Shaping a minibinder for a bacterial enoyl-CoA hydratase

This site on a bacterial enoyl-CoA hydratase poses a problem of mixed chemistry. Its loops and helices place nonpolar side chains beside positive charges and exposed backbone groups, and any polar group that a binder covers must give up some of its contact with water.

The target sequence is: MMNVELNGKVAIITLDDGKANAMSPAFSRAVLDGLERAKAEAQAVLMVGRPGRFSAGFDLQVIAQGGEARTHMVELGVKMLYSLFTHPQPVVMACTGHALAGGAFILLTGDTRIGTKGDFKIGLNEVAIGMSLPDWGIALAQNRLSRRHITAATIQARIYDPEGAVDAGYLDEVCEADALLETALARAHALAELPQANYANMKTLMRRDAIEQIQQSMN

The starting minibinder, 93 residues long, is: GDDDDDDDEFLEIFAIQLDFDDDGYEELRELYDERQPALSADVLRLFFVYIYAGQDLDELPPDKRRRYESLSPEQKRAFEELVEFRRRIFRRR

Folding the sequences together gives this model.
Amino acid sequence: MMNVELNGKVAIITLDDGKANAMSPAFSRAVLDGLERAKAEAQAVLMVGRPGRFSAGFDLQVIAQGGEARTHMVELGVKMLYSLFTHPQPVVMACTGHALAGGAFILLTGDTRIGTKGDFKIGLNEVAIGMSLPDWGIALAQNRLSRRHITAATIQARIYDPEGAVDAGYLDEVCEADALLETALARAHALAELPQANYANMKTLMRRDAIEQIQQSMN
Amino acid sequence: GDDDDDDDEFLEIFAIQLDFDDDGYEELRELYDERQPALSADVLRLFFVYIYAGQDLDELPPDKRRRYESLSPEQKRAFEELVEFRRRIFRRR
Repeated sequence: MMNVELNGKVAIITLDDGKANAMSPAFSRAVLDGLERAKAEAQAVLMVGRPGRFSAGFDLQVIAQGGEARTHMVELGVKMLYSLFTHPQPVVMACTGHALAGGAFILLTGDTRIGTKGDFKIGLNEVAIGMSLPDWGIALAQNRLSRRHITAATIQARIYDPEGAVDAGYLDEVCEADALLETALARAHALAELPQANYANMKTLMRRDAIEQIQQSMN
Repeated sequence: GDDDDDDDEFLEIFAIQLDFDDDGYEELRELYDERQPALSADVLRLFFVYIYAGQDLDELPPDKRRRYESLSPEQKRAFEELVEFRRRIFRRR
């Protein structure tokens, strides 16, 4: 279920399509709508994936269709990633499982990314399947990944388990699955108490070069 | 063989991205194993690029199109089996 609920100062965006949690047009619209609601009614955002899967990236069935359907989905997904990355309020991710390709990019847009223990795969597999990262993905990776891990995670297509993903910079911490929502929500509430204008300004300044690179790739 | 660990991870990621359940993953694993050596990791990788090209050979990057054209008859048959396998699994849901 794609849902937005308020919990005090926090807007909780729950993303559960019952499947891979692919970055379909519906997924991307739900996130975009949730971010707009958070600006109007909240002071922080918490994104929660489905049990076992945060997101596996773009919907490969739509990719395989090609044409306008593929173009629409990809353009909307990139707009969603840009909107997350530039969102003025704190953005906390509750990484509930696998986060691959576009799903890993969602983690790279977040401010605080909390994962859960388990046999989950996190990372960017594009080079392993004979593809390159797009410019907007390179900007996200260069900004958010640990410097020590950038080569392994991108050029070498290394896939991490949740603990390794902390080392790599996809996640900031890992907790038990039954504590994930409580931990992430508490973090979002704490961040919501920071001065909003200063938080937003500092995020923009620290991400300025990456934001410019992403904007150029969208044109 | 000596590439089994890389193949295992590659197949697992493929299954996750296509939202296969445990049965679907097992069927993919059986297909992959039964069609060796024709359905190599290289042929599977080419299939991914083909998916990203919208299942249109004309949209493949030039080096990937040359690779497809250089496939043996057995490799082309394995590639087509993978195309049909994907369609079958998708319809089952």

All structures and binding effects here come from computation, so they are plausible estimates and not measurements. Each candidate makes several replacements in the template, meaning the best design so far, and is compared with it. Residues belong to the binder unless marked as the target's.

What does E12D/I16E/F48V do to the starting design?

Result: It ranks far worse, and the binder can no longer be placed reliably. In the template, Glu12 forms a salt bridge with target Lys121, Ile16 lies against target His98 and Leu100, and Phe48 covers target Ile129. Shortening two side chains and charging a nonpolar one may undermine all these contacts.

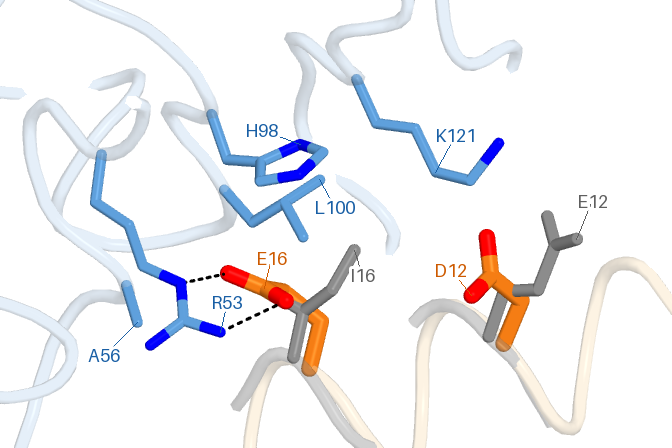
I16E and E12D near target Arg53, His98, Leu100 and Lys121, with old side chains gray, new ones orange and target residues blue. The close-ups each come from a single predicted structure, whose polar contacts are dashed; the text goes by what most predictions agree on, which may be fewer bonds.

How does R45L/I51V/K64R fare?

Result: The modelled interface deteriorates. Leu45 still meets target Ile129, but its side chain cannot supply the hydrogen bond that Arg45 gives to the backbone of target Ala128. The shorter Val51 only grazes target Ala64, and Arg64 loses the lysine's contact with target Gly130. Any of these losses could contribute.

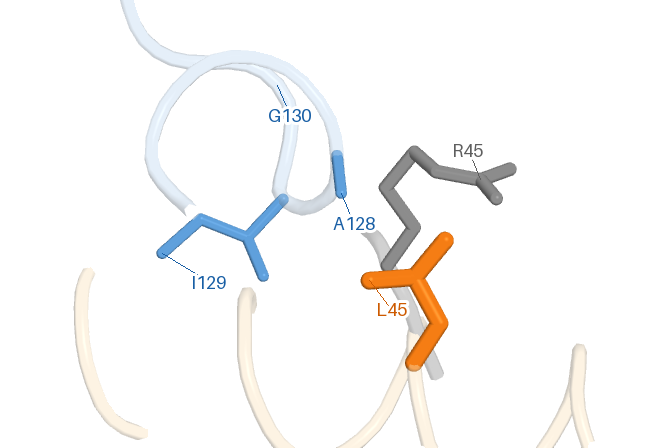
R45L beside target Ala128, Ile129 and Gly130.

What follows from Q17F/R45M/F90S?

Result: Predicted binding is far weaker, with no dependable arrangement of the complex. The replacements remove the groups through which Gln17 and Arg45 hydrogen-bond to target Asn125 and Ala128, along with the Phe90 ring that rests on target Gln61. Their separate costs are unknown.

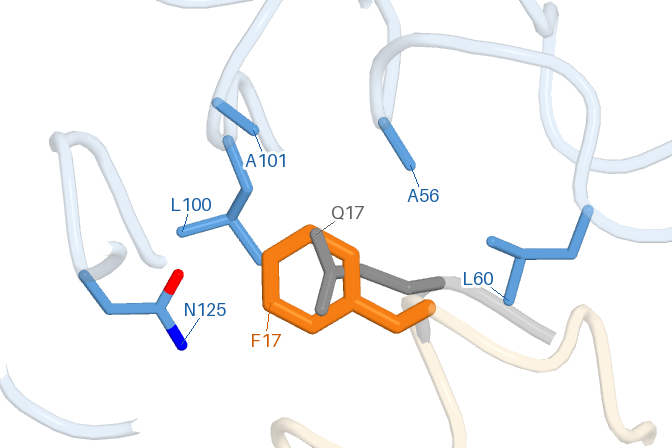
Q17F among target Ala56, Leu60, Leu100 and Asn125.

How does I16H/R45I/V49W compare with the template?

Result: This candidate ranks worse. His16 hydrogen-bonds to target Arg53 and His98 but leaves target Leu100, while Asp19 loses its salt bridge to that same arginine. Trp49 gains a hydrogen bond to the backbone of target Ile129 as Ile45 gives up the one to target Ala128. The new bonds apparently do not repay the losses.

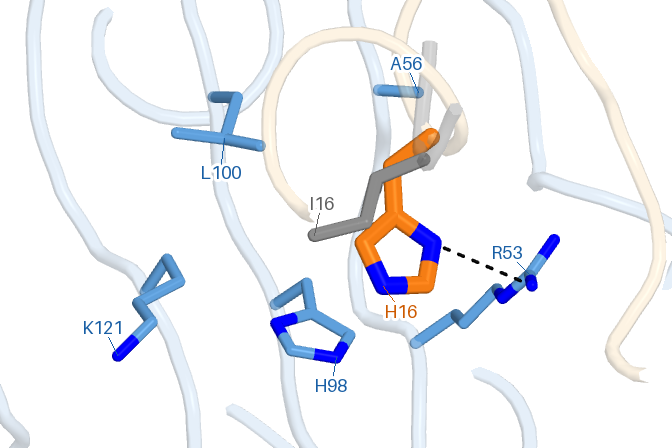
I16H with target Arg53, His98 and Leu100.

What is the effect of I16L/V49L/I89M?

Result: The design is predicted to bind more tightly and becomes the template. Leu16 keeps nonpolar contact with target His98 and Leu100, though the backbone hydrogen bond to target Arg53 goes. Where Val49 meets only target Gly130, the longer Leu49 also reaches target Ile129 and Met131, a plausible source of the gain. Position 89 makes no lasting contact either way, while Gln55 gains a hydrogen bond to the backbone of target Ala64.

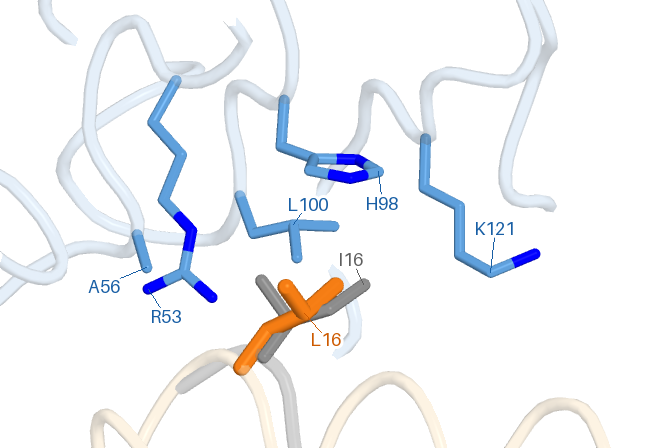
I16L with target Arg53, His98 and Leu100.

Where does D2G/S70A/F90N stand?

Result: The combination is computed to be unfavorable. Positions 2 and 70 have no regular target partner before or after. Asn90 only brushes target Gln61, where the phenylalanine ring rested, and Arg86 loses its hydrogen bond to that residue. Gln55 also loses its bond to target Ala64, suggesting a looser hold on this target helix.

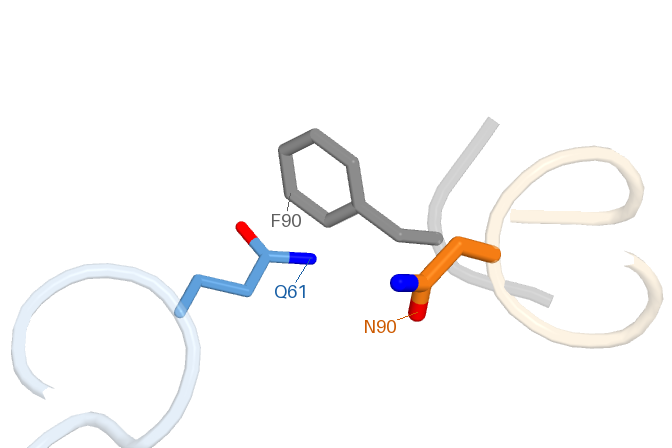
F90N beside target Gln61.

What happens with I13R/D19E/L49F?

Result: The candidate ranks far worse. Arg13 finds hydrogen bonds to target Asn125 and Ala157 but abandons the isoleucine's contact with target Leu100 and Lys121. Glu19 keeps the aspartate's charge yet loses its salt bridge to target Arg53 and its bond to the backbone of target Ala20, so length may matter here. Phe49 no longer touches target Ile129.

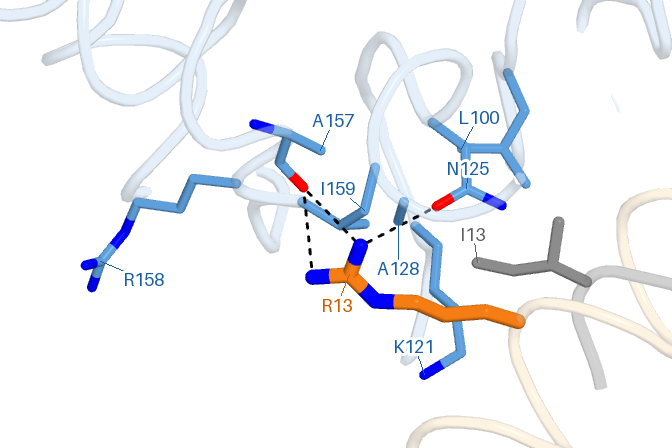
I13R among target Leu100, Asn125, Ala157 and Ile159.

How does the design respond to D19K/Q55M/K64R?

Result: It is predicted to bind far worse, and no trustworthy complex emerges. Asp19 normally sits by target Lys19 and Arg53, so a positive charge here probably meets repulsion. Met55 also lacks the amide that bonds to target Ala64, and Arg64 replaces a lysine with only marginal contact, so the charge reversal is not tested alone.

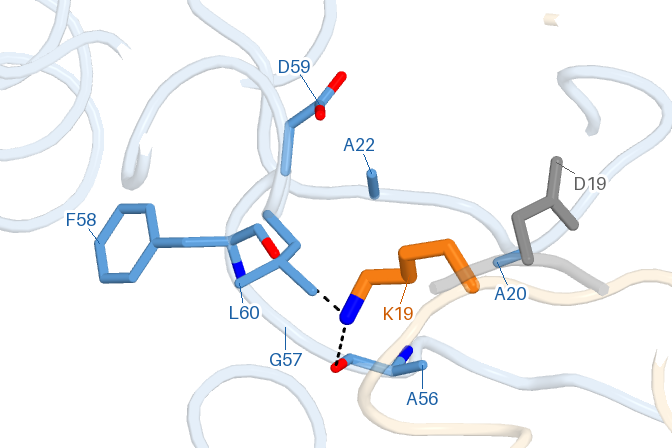
D19K near target Ala20, Ala56 and Leu60.

What comes of L49N/R86W/F90N?

Result: The modelled interface improves, making this the new template. Asn49 trades the leucine's nonpolar contacts for a hydrogen bond to the backbone of target Ile129. Trp86 lies across target Gln61 and Ala64, while Asn90 takes over from Arg86 in hydrogen-bonding to that glutamine. Lys64 gains a bond to the backbone of target Gly130. F90N appeared earlier in an unfavorable candidate, so its value may depend on its neighbors.

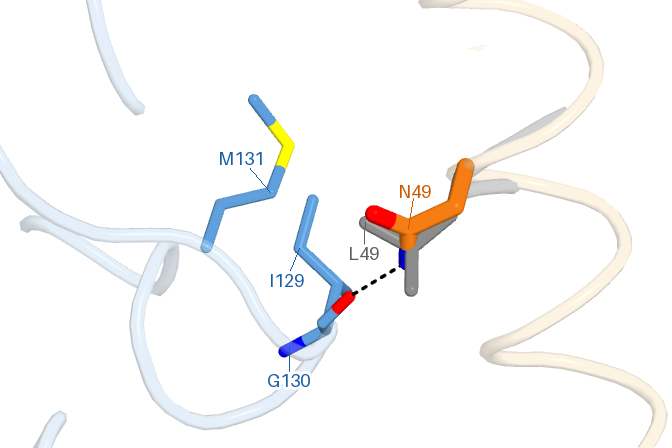
L49N beside target Ile129, Gly130 and Met131.

What does I51V/Y52A/R93A change?

Result: Binding is predicted to be weaker. Ala52 keeps the backbone hydrogen bond to target Arg70 but cannot span target Leu60, Ile63 and Met131 as the tyrosine ring does. Uncovering that nonpolar patch is the likely cost, even though Val51 adds contact with target Leu60. Ala93 loses only a glancing touch on target Gln61.

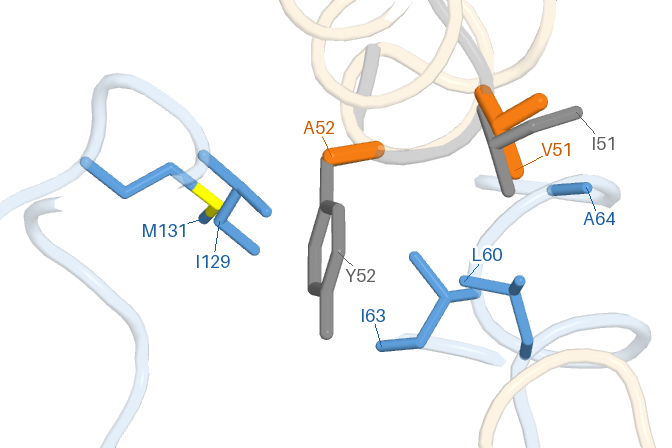
Y52A and I51V with target Leu60, Ile63, Ala64 and Met131.

How does F10Y/R45K/F48N turn out?

Result: It ranks far worse, with a placement too uncertain to interpret. In the template, Phe10 has little contact, Arg45 bonds to the backbone of target Ala128, and Phe48 covers target Leu60 and Ile129. Polar asparagine probably suits that nonpolar pair poorly, and lysine may not reproduce the arginine's reach.

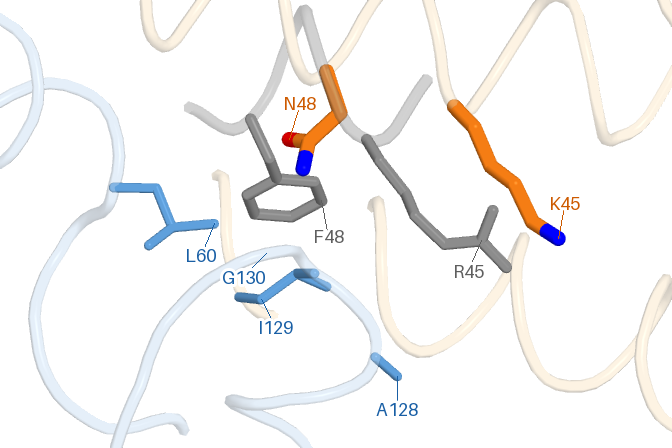
F48N and R45K near target Leu60, Ala128 and Ile129.

What is the outcome of A53V/Q55A/W86M?

Result: The modelled interface deteriorates. Ala55 still touches target Ala64 but loses the glutamine's hydrogen bond to its backbone, and Met86, unlike tryptophan, reaches only target Gln61. Val53 makes no lasting contact, while neighboring Tyr52 loses its bond to target Arg70. A poorer grip around target Ala64 may be responsible.

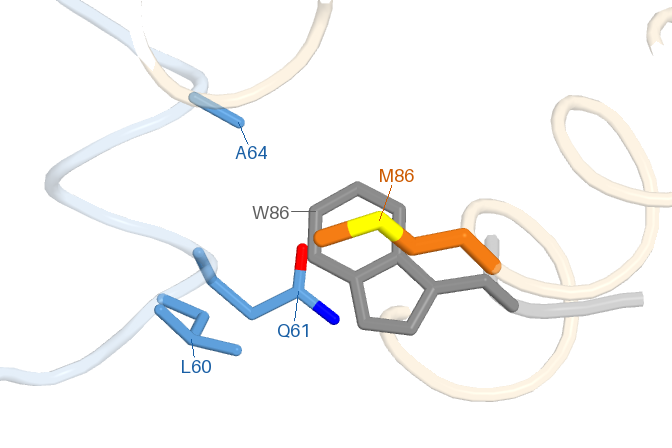
W86M beside target Leu60, Gln61 and Ala64.

Where does I13M/F20Y/Y52L rank?

Result: It ranks far worse than the template. Leu52 retains target Met131 but leaves target Leu60 and Ile63, again suggesting that this patch needs a broad side chain. Met13 adds contact with target Leu100, and position 20 stays peripheral. Elsewhere, Arg45 slips off target Ile129.

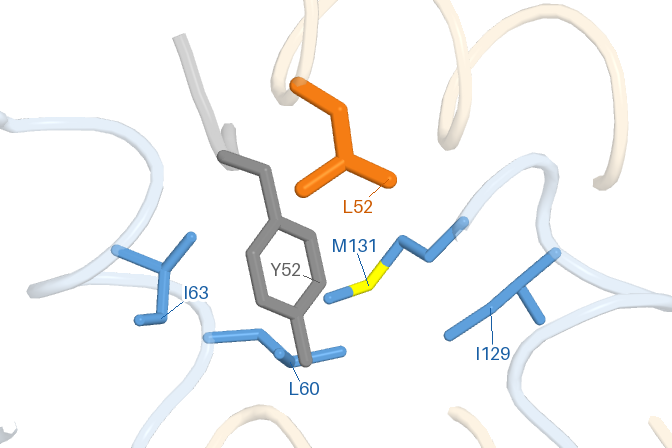
Y52L with target Leu60, Ile63 and Met131.

What does I13M/Q55N/W86L do?

Result: These replacements are computed to be strongly unfavorable. Met13 touches more of the target than isoleucine does, adding target Leu100 and Asn125. However, the shorter Asn55 loses the hydrogen bond to target Ala64, and Leu86 leaves that residue and scarcely reaches target Gln61. Extra contact in one place evidently does not ensure a better whole.

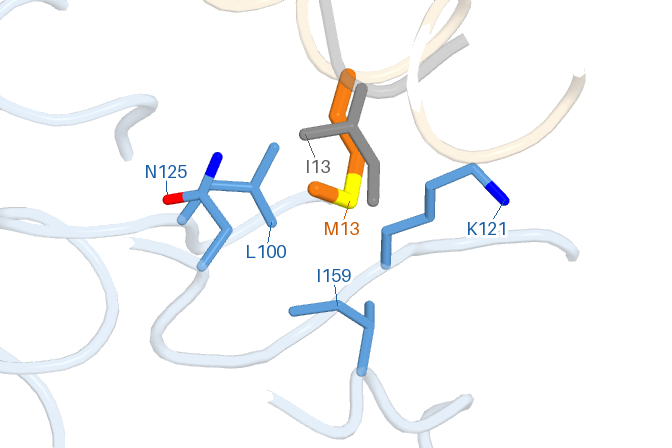
I13M among target Leu100, Lys121, Asn125 and Ile159.

How does F48M/Y50W/R93Q fare?

Result: It is predicted to bind better and takes over as the template. Contacts at the replaced positions do not explain why: Met48 covers target Leu60 and Ile129 as phenylalanine did, position 50 stays off the interface, and position 93 remains marginal. The first helix may settle differently, since Glu9, Phe10 and Ile13 gain contact with target Ile159, Ile129 and Leu100 respectively, although hydrogen bonds to target Asn125 and Ala20 disappear.

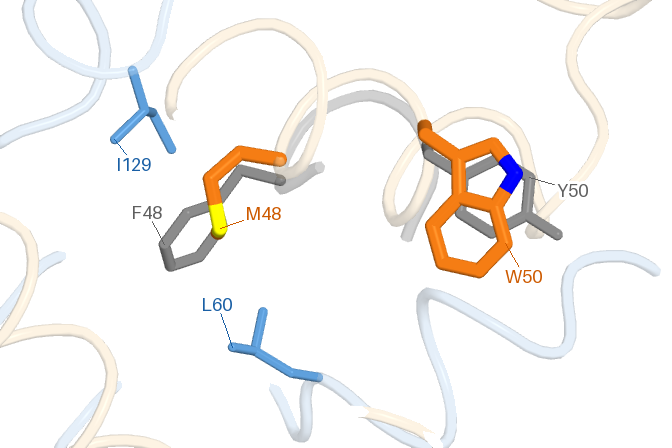
F48M and Y50W, shown with target Leu60 and Ile129.

What follows from R45K/A53G/K64Y?

Result: Predicted binding is far weaker. Lys45 keeps the arginine's charge but loses its bond to the backbone of target Ala128 and its contact with target Ile129. Tyr64 rests on target Gly130 without the lysine's hydrogen bond. Both losses suggest that bonding to this stretch of backbone matters, and Gly53 may also destabilize its helix.

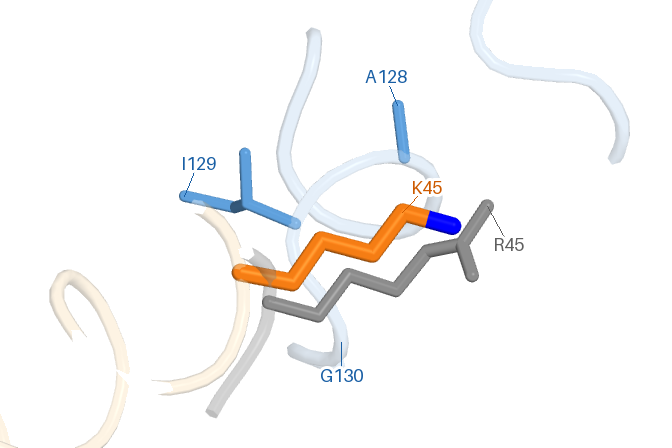
R45K beside target Ala128, Ile129 and Gly130.

What happens with E9Q/I13T/L18D?

Result: The modelled interface deteriorates sharply. Gln9 and the smaller Thr13 both lose contact with target Ile159, and Asp18 only skims target Leu60, against which Leu18 was seated. Putting polar or charged groups at positions 13 and 18 probably sacrifices the benefit of burying these nonpolar surfaces.

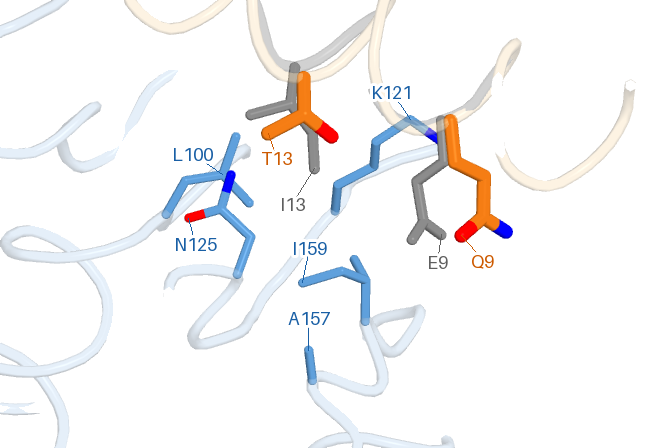
I13T and E9Q near target Leu100, Asn125 and Ile159.

What is the effect of E9I/F10M/L16E?

Result: This candidate ranks far worse. Glu16 gains a salt bridge with target Arg53 but holds a charge against target His98 and Leu100, where shedding water may be costly. Ile9 shifts from target Ile159 to target Lys121, Met10 leaves target Ile129, and Glu12 comes close to the like charge of target Asp119.

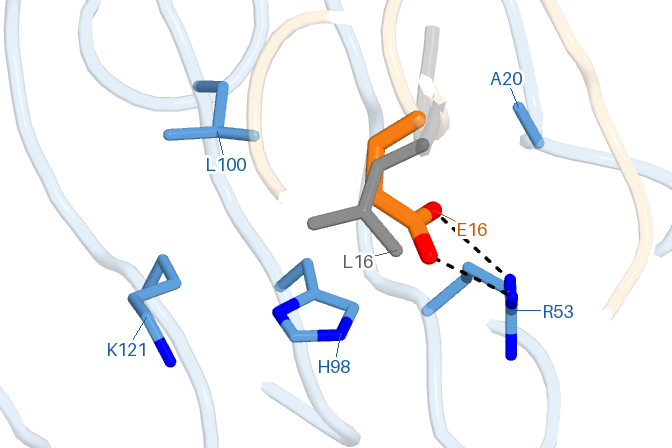
L16E with target Arg53, His98 and Leu100.

The best design overall is the template produced by F48M/Y50W/R93Q. Relative to the start it carries I16L/F48M/V49N/Y50W/R86W/I89M/F90N/R93Q and ranks far better, with a confidently predicted interface.

Its sequence is: GDDDDDDDEFLEIFALQLDFDDDGYEELRELYDERQPALSADVLRLFMNWIYAGQDLDELPPDKRRRYESLSPEQKRAFEELVEFWRRMNRRQ

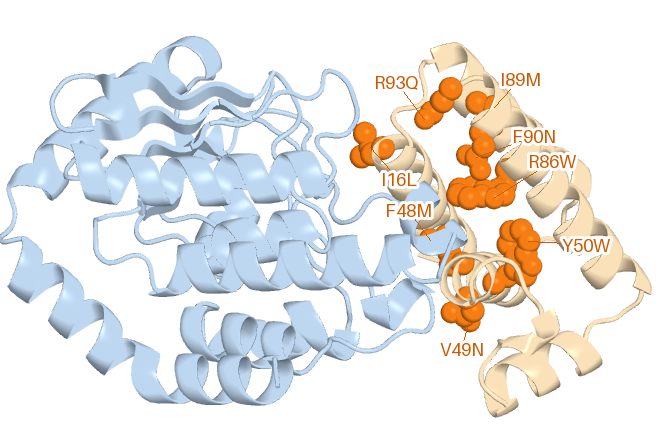
The whole final complex, with the target pale blue, the binder pale orange and side chains that differ from the start as orange spheres.

Because replacements always come in groups, preferences at single positions are inferences. The predictions favor nonpolar cover from the first helix: Ile13 on target Leu100 and Ile159, Leu16 on target His98 and Leu100, and Leu18 on target Leu60. They also favor a sizeable nonpolar residue at 48, such as methionine or phenylalanine, and broad rings at 52 and 86 around target Leu60.

Around that core, the predictions favor polar side chains of suitable length. Arg45, Asn49 and Lys64 bond to the target backbone from Ala128 to Gly130, Gln55 to the backbone of target Ala64, and Asn90 to target Gln61. Glu12 and Asp19 pair with target Lys121 and Arg53 respectively. The changes to avoid, by these predictions, are polar or charged residues at 13, 16, 18 and 48, a positive charge at 19, and smaller side chains at 52, 55 and 86. Even swaps that preserve charge, such as D19E and R45K, appear only in candidates that rank far worse.